Substitutions in a nanobody against a DinB family protein

A protein surface that mixes aromatic rings with acidic and basic side chains poses a double problem. A binder has to fit closely against the rings, and it has to compensate any polar group that it cuts off from water. The site considered here is such a surface, built from helices and loops of a DinB family protein from Flavobacteriaceae. The binder is a nanobody of 122 residues, with three variable loops called CDR1, CDR2 and CDR3.

The target sequence, which may be one domain of the protein: MNVDVIKKQIAIHLDGGKAFMPIQNLITEIPYDKLGIRPHNLPYSIYELFYHIIFAQKDILDYSNSKAYSAANWPKDYWPEKQKPNNEEEWEDLKAQFFRDKESLKTFFTSEENALDDVVLNSTEHTIIRQVLLVIEHNAYHTGQLLLLCRLLEIHDN

The starting nanobody: AVQLQASGGGFVQPGGSLRLSCAASGFTVDDAVMGWFRQAPGKEREFVSAIPGFNGRKYYADSVKGRFTISRDNSKNTVYLQMNSLRAEDTATYYCAAALDIFAMDGIFDYWGQGTQVTVSS

In silico complex, binder last:
């Protein structure tokens, strides 16, 4: 099995877009004043869901490679305390964080120092490949929810 | 069918230790958020600890941090709660629970065991 081919494919799938619209394209077209709306009594706004995506993928990365253990309170800390960003600068910073953290994920999961079957730092059983597949699956799941929210809010027309 | 069986409760003196077990069937504990809750007579049920399968990070209520340790054995499909330095206020029925919607905002656990009694008294 060619590890370089597999690691290249991992990086492609962390970016997304091979079967459905990638999350980065969705978030760039959302009007600021719609970020806090929870249509039809759904339990999430676009802001809340995007915050959650970022927190969860960072949590998976830190679990995999951080010596600094910091217990977050599940589920409360996985979701923001507010329904919308305080201002446009906060929203832009959150988007920037998403892209920075995605590059960190790609760097870690494709590093020559990491075998895909290595057990990650904070586990006795979980492998690097398990962690990367979890991120890809989780991001794909929530991309579908984001697209649905955008359609319900009449942001996305295709 | 999803089932959770909690066991290992008992009577213990203050400062003692107990280990609770929660054996699961009908799903894999590594695919869920597994949790422990407790309820003393006349009080609301309260969160004690959780371990999500997706990253294995351990969560604790402030009242038990440093004294309780949650762990998971995937080969036995079982979650444990090691309770050390037990106090009278730890007396409660302890419940094992599972959340299969692992990122639910409100932390709703869908499945519950019948509970096991822990009594801490001199």
């Amino acid at each position: 099995m060619n590890v370089d081919v597999i690691k290249k494919q991992i990086a492609i799938h962390l970016d997304g877009g091979k079967a459905f619209m990638p999350i980065q394209n969705l978030i760039t077209e959302i009007p600021y004043d719609k970020l806090g709306i929870r249509p039809h009594n759904l339990p999430y706004s676009i802001y809340e869901l995007f915050y959650h995506i970022i927190f969860a993928q960072k949590d998976i990365l830190d679990y995999s490679n951080s010596k600094a253990y910091s217990a977050a309170n599940w589920p409360k800390d996985y979701w923001p305390e507010k329904q919308k960003p305080n201002n446009e600068e906060e929203w832009e910073d959150l988007k920037a964080q998403f892209f920075r953290d995605k590059e960190s994920l790609k760097t870690f999961f494709t590093s020559e120092e990491n075998a895909l079957d290595d057990v990650v730092l904070n586990s006795t059983e979980h492998t690097i490949i398990r962690q990367v597949l979890l991120v890809i699956e989780h991001n794909a799941y929530h991309t579908g929810q984001l697209l649905l929210l955008c359609r319900l809010l009449e942001i996305h027309d295709n | 069918a999803v089932q959770l069986q909690a066991s290992g409760g008992g009577f213990v003196q203050p400062g003692g230790s107990l280990r609770l077990s929660c054996a699961a069937s009908g799903f894999t504990v590594d695919d869920a958020v597994m949790g422990w809750f407790r309820q003393a007579p006349g009080k609301e049920r309260e969160f004690v600890s959780a371990i999500p399968g997706f990253n294995g990070r351990k969560y604790y209520a402030d009242s038990v941090k440093g004294r309780f340790t949650i762990s998971r054995d995937n080969s036995k499909n079982t979650v444990y709660l090691q309770m050390n330095s037990l106090r009278a206020e730890d007396t409660a029925t302890y419940y094992c629970a599972a959340a299969l919607d692992i990122f639910a905002m409100d932390g709703i656990f869908d499945y519950w065991g019948q509970g096991t009694q822990v009594t801490v008294s001199s």

All structures and binding effects described here come from calculation, and none has been measured. Residues are numbered sequentially along each chain, not by an antibody convention. Each round alters the current lead and is judged against it. At first the lead is the starting nanobody, which the calculation cannot place reliably on the target.

Round 1. Two binder residues change together: asparagine 55 to tyrosine in CDR2, and methionine 105 to phenylalanine in CDR3. Neither original residue has contacts that can be assigned. The pair is predicted to be harmful. With two more aromatic rings the binder still has no dependable placement, and the effects of the two substitutions cannot be separated.

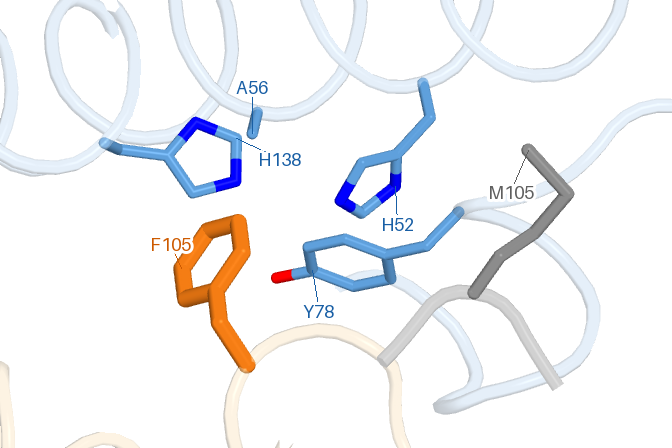
Methionine 105 to phenylalanine, with the old binder overlaid on the new pose, showing the old side chain in gray, the new one in orange and target His52, Ala56, Tyr78 and His138 in blue. Only one of the repeated predictions is pictured each time, with dashes for its possible hydrogen bonds; the text counts only contacts that most of the models share.

Round 2. The substitution is phenylalanine 103 to asparagine in CDR3, where the ring's partners are unknown. Predicted affinity decreases. A small polar amide offers much less hydrophobic surface than a phenyl ring, which may matter, but there is no trustworthy complex in which to check this.

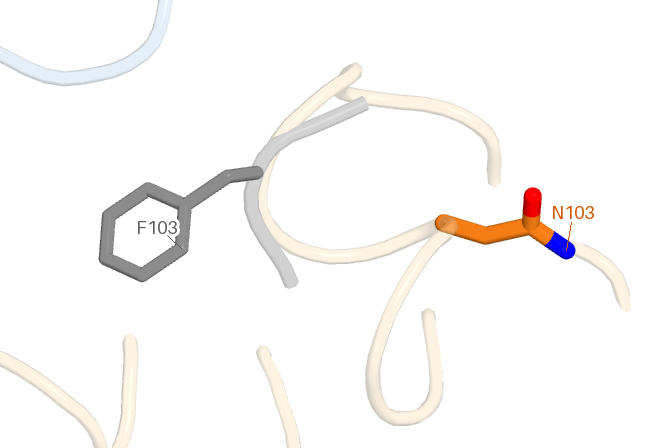
Phenylalanine 103 to asparagine, with the old binder overlaid on the new pose and no target residue near enough to draw.

Round 3. In CDR1, the change is aspartate 30 to threonine, again at a residue with no defined partners. The calculation disfavors it. The binding geometry stays uncertain, so the loss of a negative charge is only a candidate explanation.

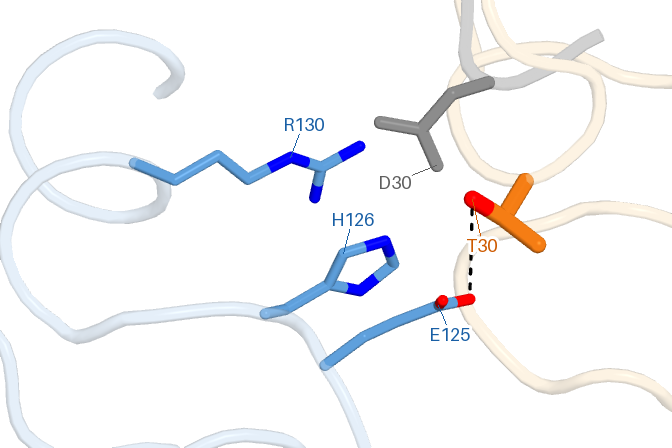
Aspartate 30 to threonine, beside target Glu125, His126 and Arg130.

Round 4. Changing phenylalanine 103 to tyrosine adds a hydroxyl to a binder ring whose surroundings are still undefined. This is predicted to be harmful, and no reliable placement emerges. Both replacements so far are more polar than phenylalanine, which hints that the position prefers a nonpolar group.

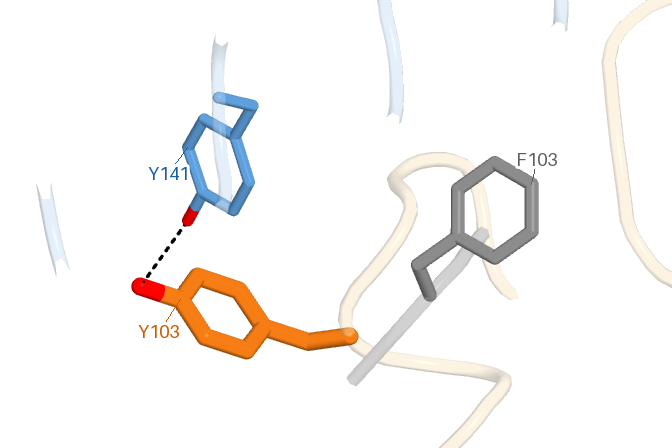
Phenylalanine 103 to tyrosine near target Tyr141, with the old binder overlaid on the new pose.

Round 5. The binder's aspartate 30, still without assignable contacts, goes to asparagine. Predicted affinity falls, and the starting nanobody remains the current lead. This variant cannot be placed with confidence either. However, asparagine has nearly the shape of aspartate without its charge, so this result and the threonine result both suggest that the carboxylate is useful.

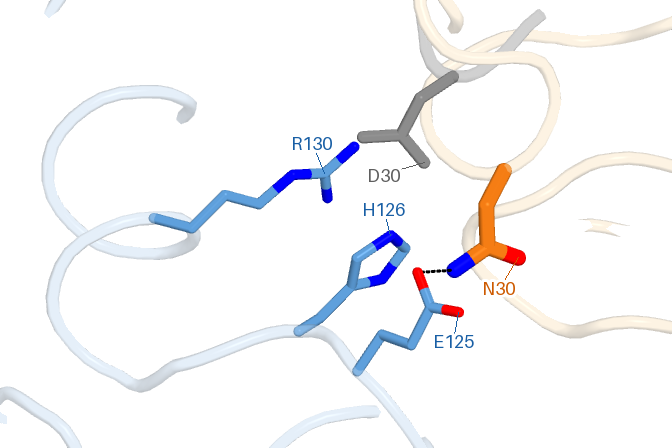
Aspartate 30 to asparagine, with target Glu125, His126 and Arg130.

Round 6. Changing methionine 105 to lysine puts a positive charge at a CDR3 position with no established partners. Predicted affinity increases greatly, and the variant becomes the current lead. The binder now has a defined position on the target. Its Lys105 forms a salt bridge with target Glu48, donates a hydrogen bond to the backbone of target Pro43 and lies against target Trp79. Lysine probably suits this spot because its hydrocarbon stem can cover the ring while its ammonium tip makes polar bonds that methionine cannot. These gains appear to outweigh the nearby positive charge of target Arg38.

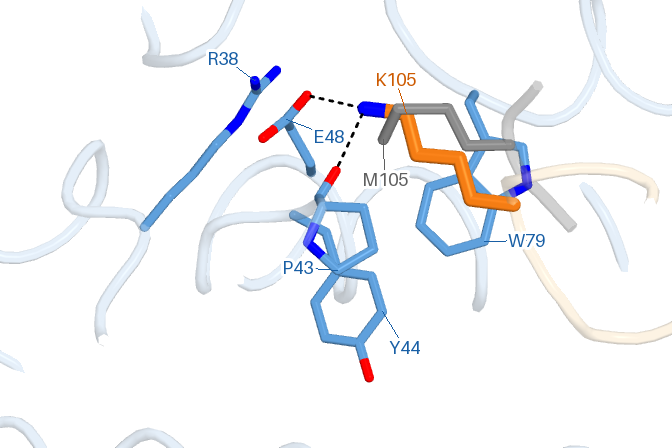
Methionine 105 to lysine, among target Arg38, Pro43, Tyr44, Glu48 and Trp79.

Round 7. The substitution is tyrosine 59 to phenylalanine in CDR2. The tyrosine hydrogen bonds to the backbone of target Ala72 and Trp74 and rests against target Asn73. The change is predicted to be harmless but brings no gain, so it is not kept. Phenylalanine retains the Asn73 contact and loses the hydrogen bonds. Those bonds may be worth little overall, as is common when water can serve the same groups equally well.

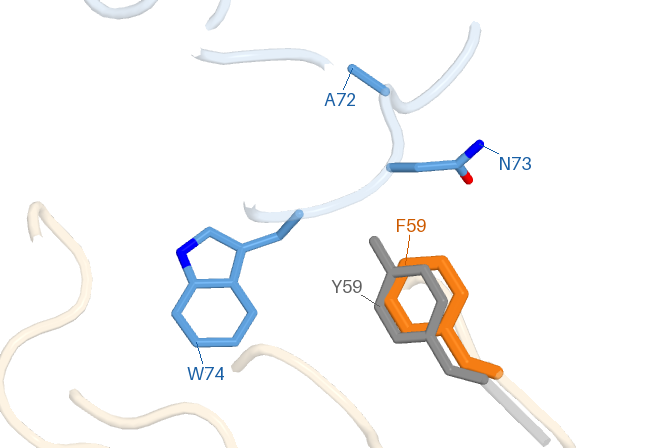
Tyrosine 59 to phenylalanine, alongside target Ala72, Asn73 and Trp74.

Round 8. Changing phenylalanine 103 to leucine replaces a ring that now sits against target Leu134, His138 and Tyr141. This is disfavored by the calculation. Leucine still meets His138 and Tyr141 but loses Leu134, and new packing between binder Ile102 and target Trp74 does not make up the difference. Being nonpolar is apparently not enough. Together with the asparagine and tyrosine results, this suggests a preference for a broad, flat ring without a polar tip.

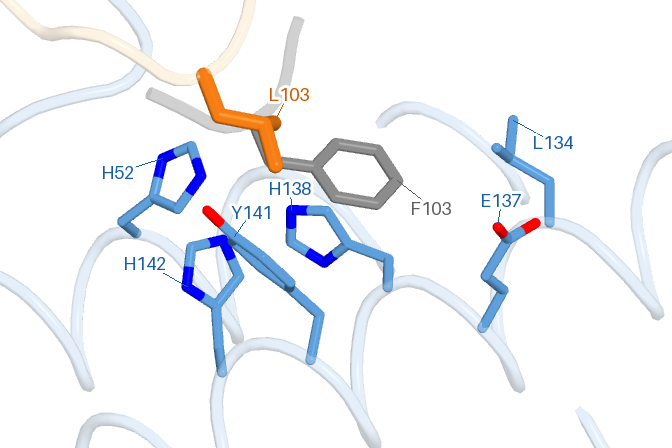
Phenylalanine 103 to leucine, with target His52, Leu134, Glu137, His138, Tyr141 and His142.

Round 9. The change is isoleucine 102 to leucine, at a CDR3 residue whose backbone hydrogen bonds to target Trp74. Predicted affinity decreases. The hydrogen bond survives, and binder Phe103 even gains packing against target Tyr78 and a backbone hydrogen bond to target Trp79. The contacts therefore do not explain the loss.

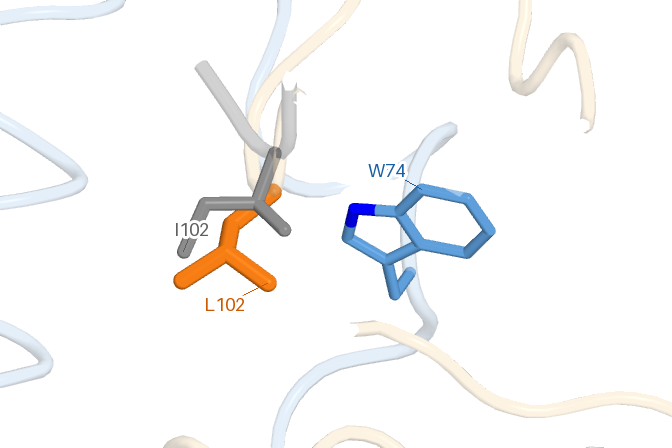
Isoleucine 102 to leucine, next to target Trp74.

Round 10. Changing glycine 107 to threonine adds a side chain where CDR3 only grazes target Trp74 and Pro75. The substitution is predicted to be harmful. Threonine does pack against Trp74, so the cost may lie in the shape of the loop. Glycine allows backbone angles that are difficult for a beta-branched residue, and an added contact need not repay that strain.

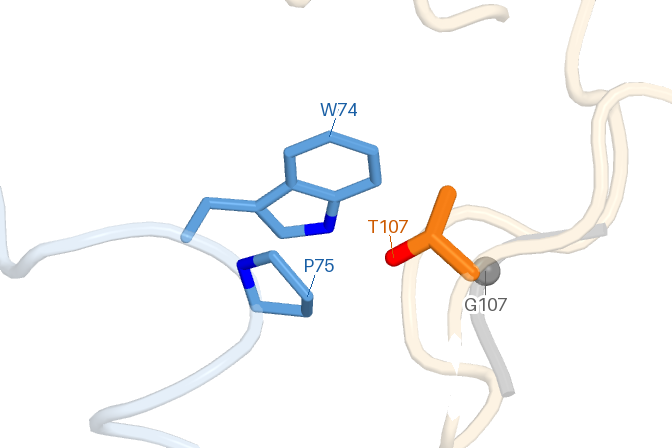
Glycine 107 to threonine, near target Trp74 and Pro75.

Round 11. In CDR2, the substitution is arginine 57 to alanine. The arginine lies against target Ala71 and hydrogen bonds to target Asn73. Shortening it is predicted to be helpful, and Ala57 joins Lys105 in the current lead. The alanine makes only glancing contact with Ala71, and binder Tyr59 loses its hydrogen bond to the backbone of target Trp74. Meanwhile, binder Phe103 gains packing against target Tyr78 and a backbone hydrogen bond to target Trp79. Removing a long, charged side chain may let the binder settle more comfortably. The same Phe103 contacts appear in the disfavored variant of round 9, though, so they are not a sufficient explanation.

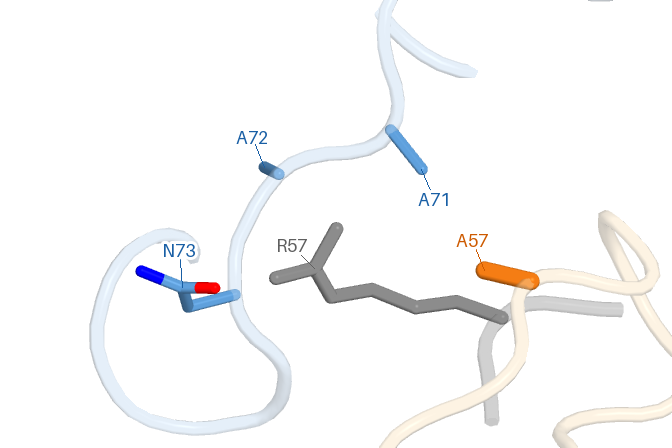
Arginine 57 to alanine, beside target Ala71, Ala72 and Asn73.

Round 12. Changing isoleucine 102 to proline constrains the binder backbone where it hydrogen bonds to target Trp74. Predicted affinity is essentially unchanged, and the lead keeps isoleucine. The bond persists, presumably through the carbonyl oxygen, since proline has no amide hydrogen to donate. With proline tolerated and leucine disfavored, local shape may matter more here than hydrophobic bulk.

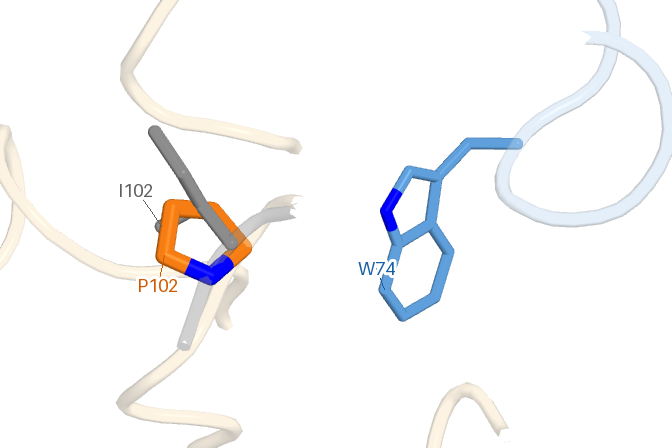
Isoleucine 102 to proline, with target Trp74.

Round 13. Two substitutions are combined: aspartate 30 to serine and lysine 105 to arginine. Binder Asp30 forms a salt bridge with target Arg130, and it both touches and hydrogen bonds to target His126. Binder Lys105 engages target Pro43, Glu48 and Trp79, close to Arg38. The calculation strongly disfavors the pair. Serine only brushes target Glu125, His126 and Arg130, and binder Asp31 takes over the salt bridge. Binder Asn55 also loses its hydrogen bond to target Tyr69. Arginine keeps the lysine's contacts and adds a hydrogen bond to the backbone of target Pro80. Loss of the aspartate is the likelier cause, in line with rounds 3 and 5, but a cost from the bulkier arginine cannot be excluded.

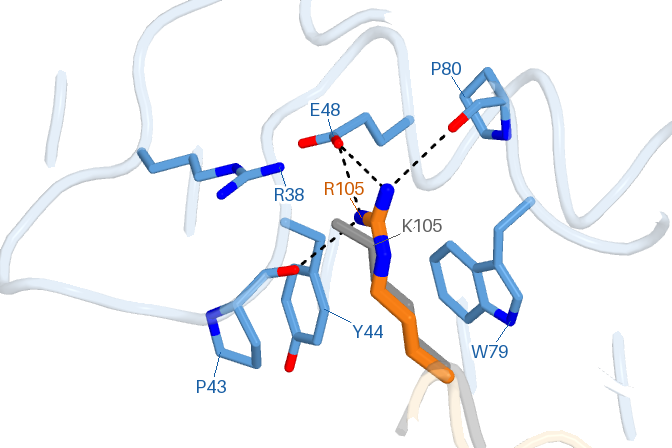
Lysine 105 to arginine, among target Arg38, Pro43, Tyr44, Glu48, Trp79 and Pro80.

Round 14. The change is alanine 104 to serine, at a CDR3 residue in faint contact with target Pro75 and Trp79. It is predicted to be harmless, without an advantage that would carry it forward. Serine touches the same residues just as lightly, so its hydroxyl seems to find neither a partner nor an obstacle.

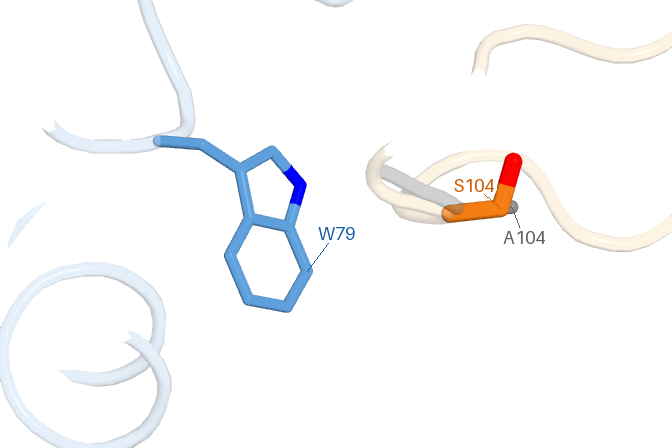
Alanine 104 to serine, near target Trp79.

Round 15. This round pairs tyrosine 59 to arginine with isoleucine 108 to arginine. In the current lead, Tyr59 hydrogen bonds to the backbone of target Ala72 and leans on target Trp74, while Ile108 in CDR3 has no lasting contact with the target. Predicted affinity increases, and both substitutions are kept. Arg59 lies against target Asn73, and Arg108 also lacks a steady partner. Binder Phe103 shifts, gaining target Leu134 and Tyr141 while giving up target His52, Tyr78 and its backbone bond to Trp79. Neither arginine forms a salt bridge with the target, so the benefit may come from altered seating or longer-range electrostatics. It cannot be credited to either one alone.

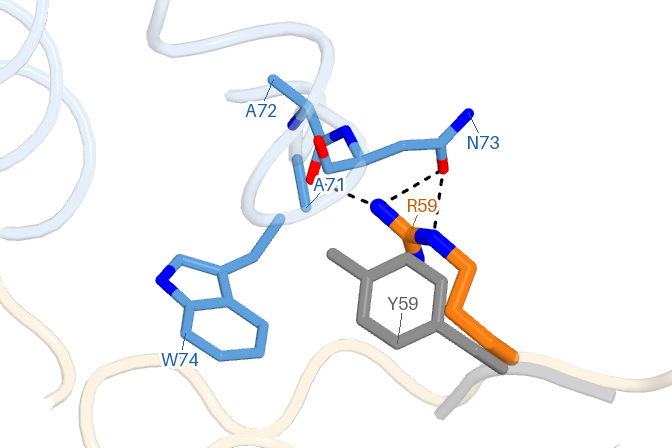
Tyrosine 59 to arginine, alongside target Ala71, Ala72, Asn73 and Trp74.

Round 16. Changing valine 33 to tyrosine enlarges a CDR1 side chain that rests against target Trp74. Predicted affinity decreases sharply, and valine stays. Tyrosine also meets Trp74, so the contacts alone do not account for the drop. One plausible reading is that the larger ring crowds the binder loops gathered around that tryptophan.

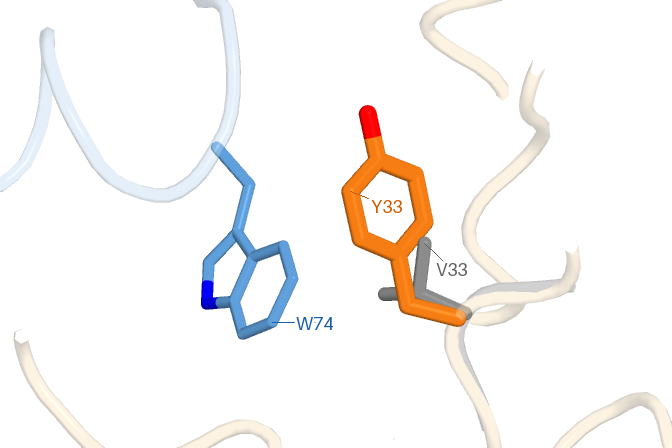
Valine 33 to tyrosine, next to target Trp74.

The best design overall is the lead from round 15. It carries methionine 105 to lysine, arginine 57 to alanine, tyrosine 59 to arginine and isoleucine 108 to arginine. The calculation favors it far above the starting nanobody and models its interface with confidence.

Its sequence: AVQLQASGGGFVQPGGSLRLSCAASGFTVDDAVMGWFRQAPGKEREFVSAIPGFNGAKRYADSVKGRFTISRDNSKNTVYLQMNSLRAEDTATYYCAAALDIFAKDGRFDYWGQGTQVTVSS

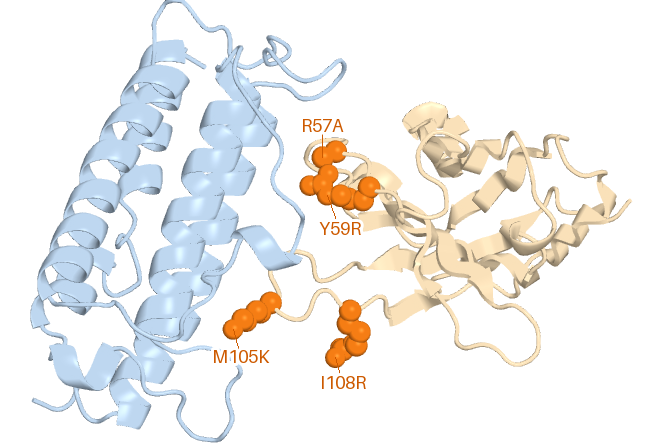
The whole final complex, with the target in pale blue, the binder in pale orange and the side chains that differ from the start as orange spheres.

For this target, the predictions favor aromatic packing supported by well-matched charges. Lysine at binder position 105 gives the largest predicted gain, pairing with target Glu48 while reaching Pro43 and Trp79. Aspartate is preferred at binder position 30, where it engages target His126 and Arg130 despite the like charge of Glu125 nearby. Phenylalanine is preferred at binder position 103, against target Leu134, Glu137, His138 and Tyr141.

Target Trp74 is held by binder Val33, Phe54 and Ala99 and by the backbone of Ile102. Binder Asn55 and framework Asn74 add hydrogen bonds to target Tyr69 and Glu125, respectively, although neither is tested alone. Alanine is favored over arginine at binder position 57, and arginines at 59 and 108 are favored as a pair.

The predictions argue against bulky replacements for binder Val33, threonine in place of Gly107 and leucine at 102. They also disfavor removing the charge at binder position 30, or exchanging the ring at 103 for a smaller or more polar side chain.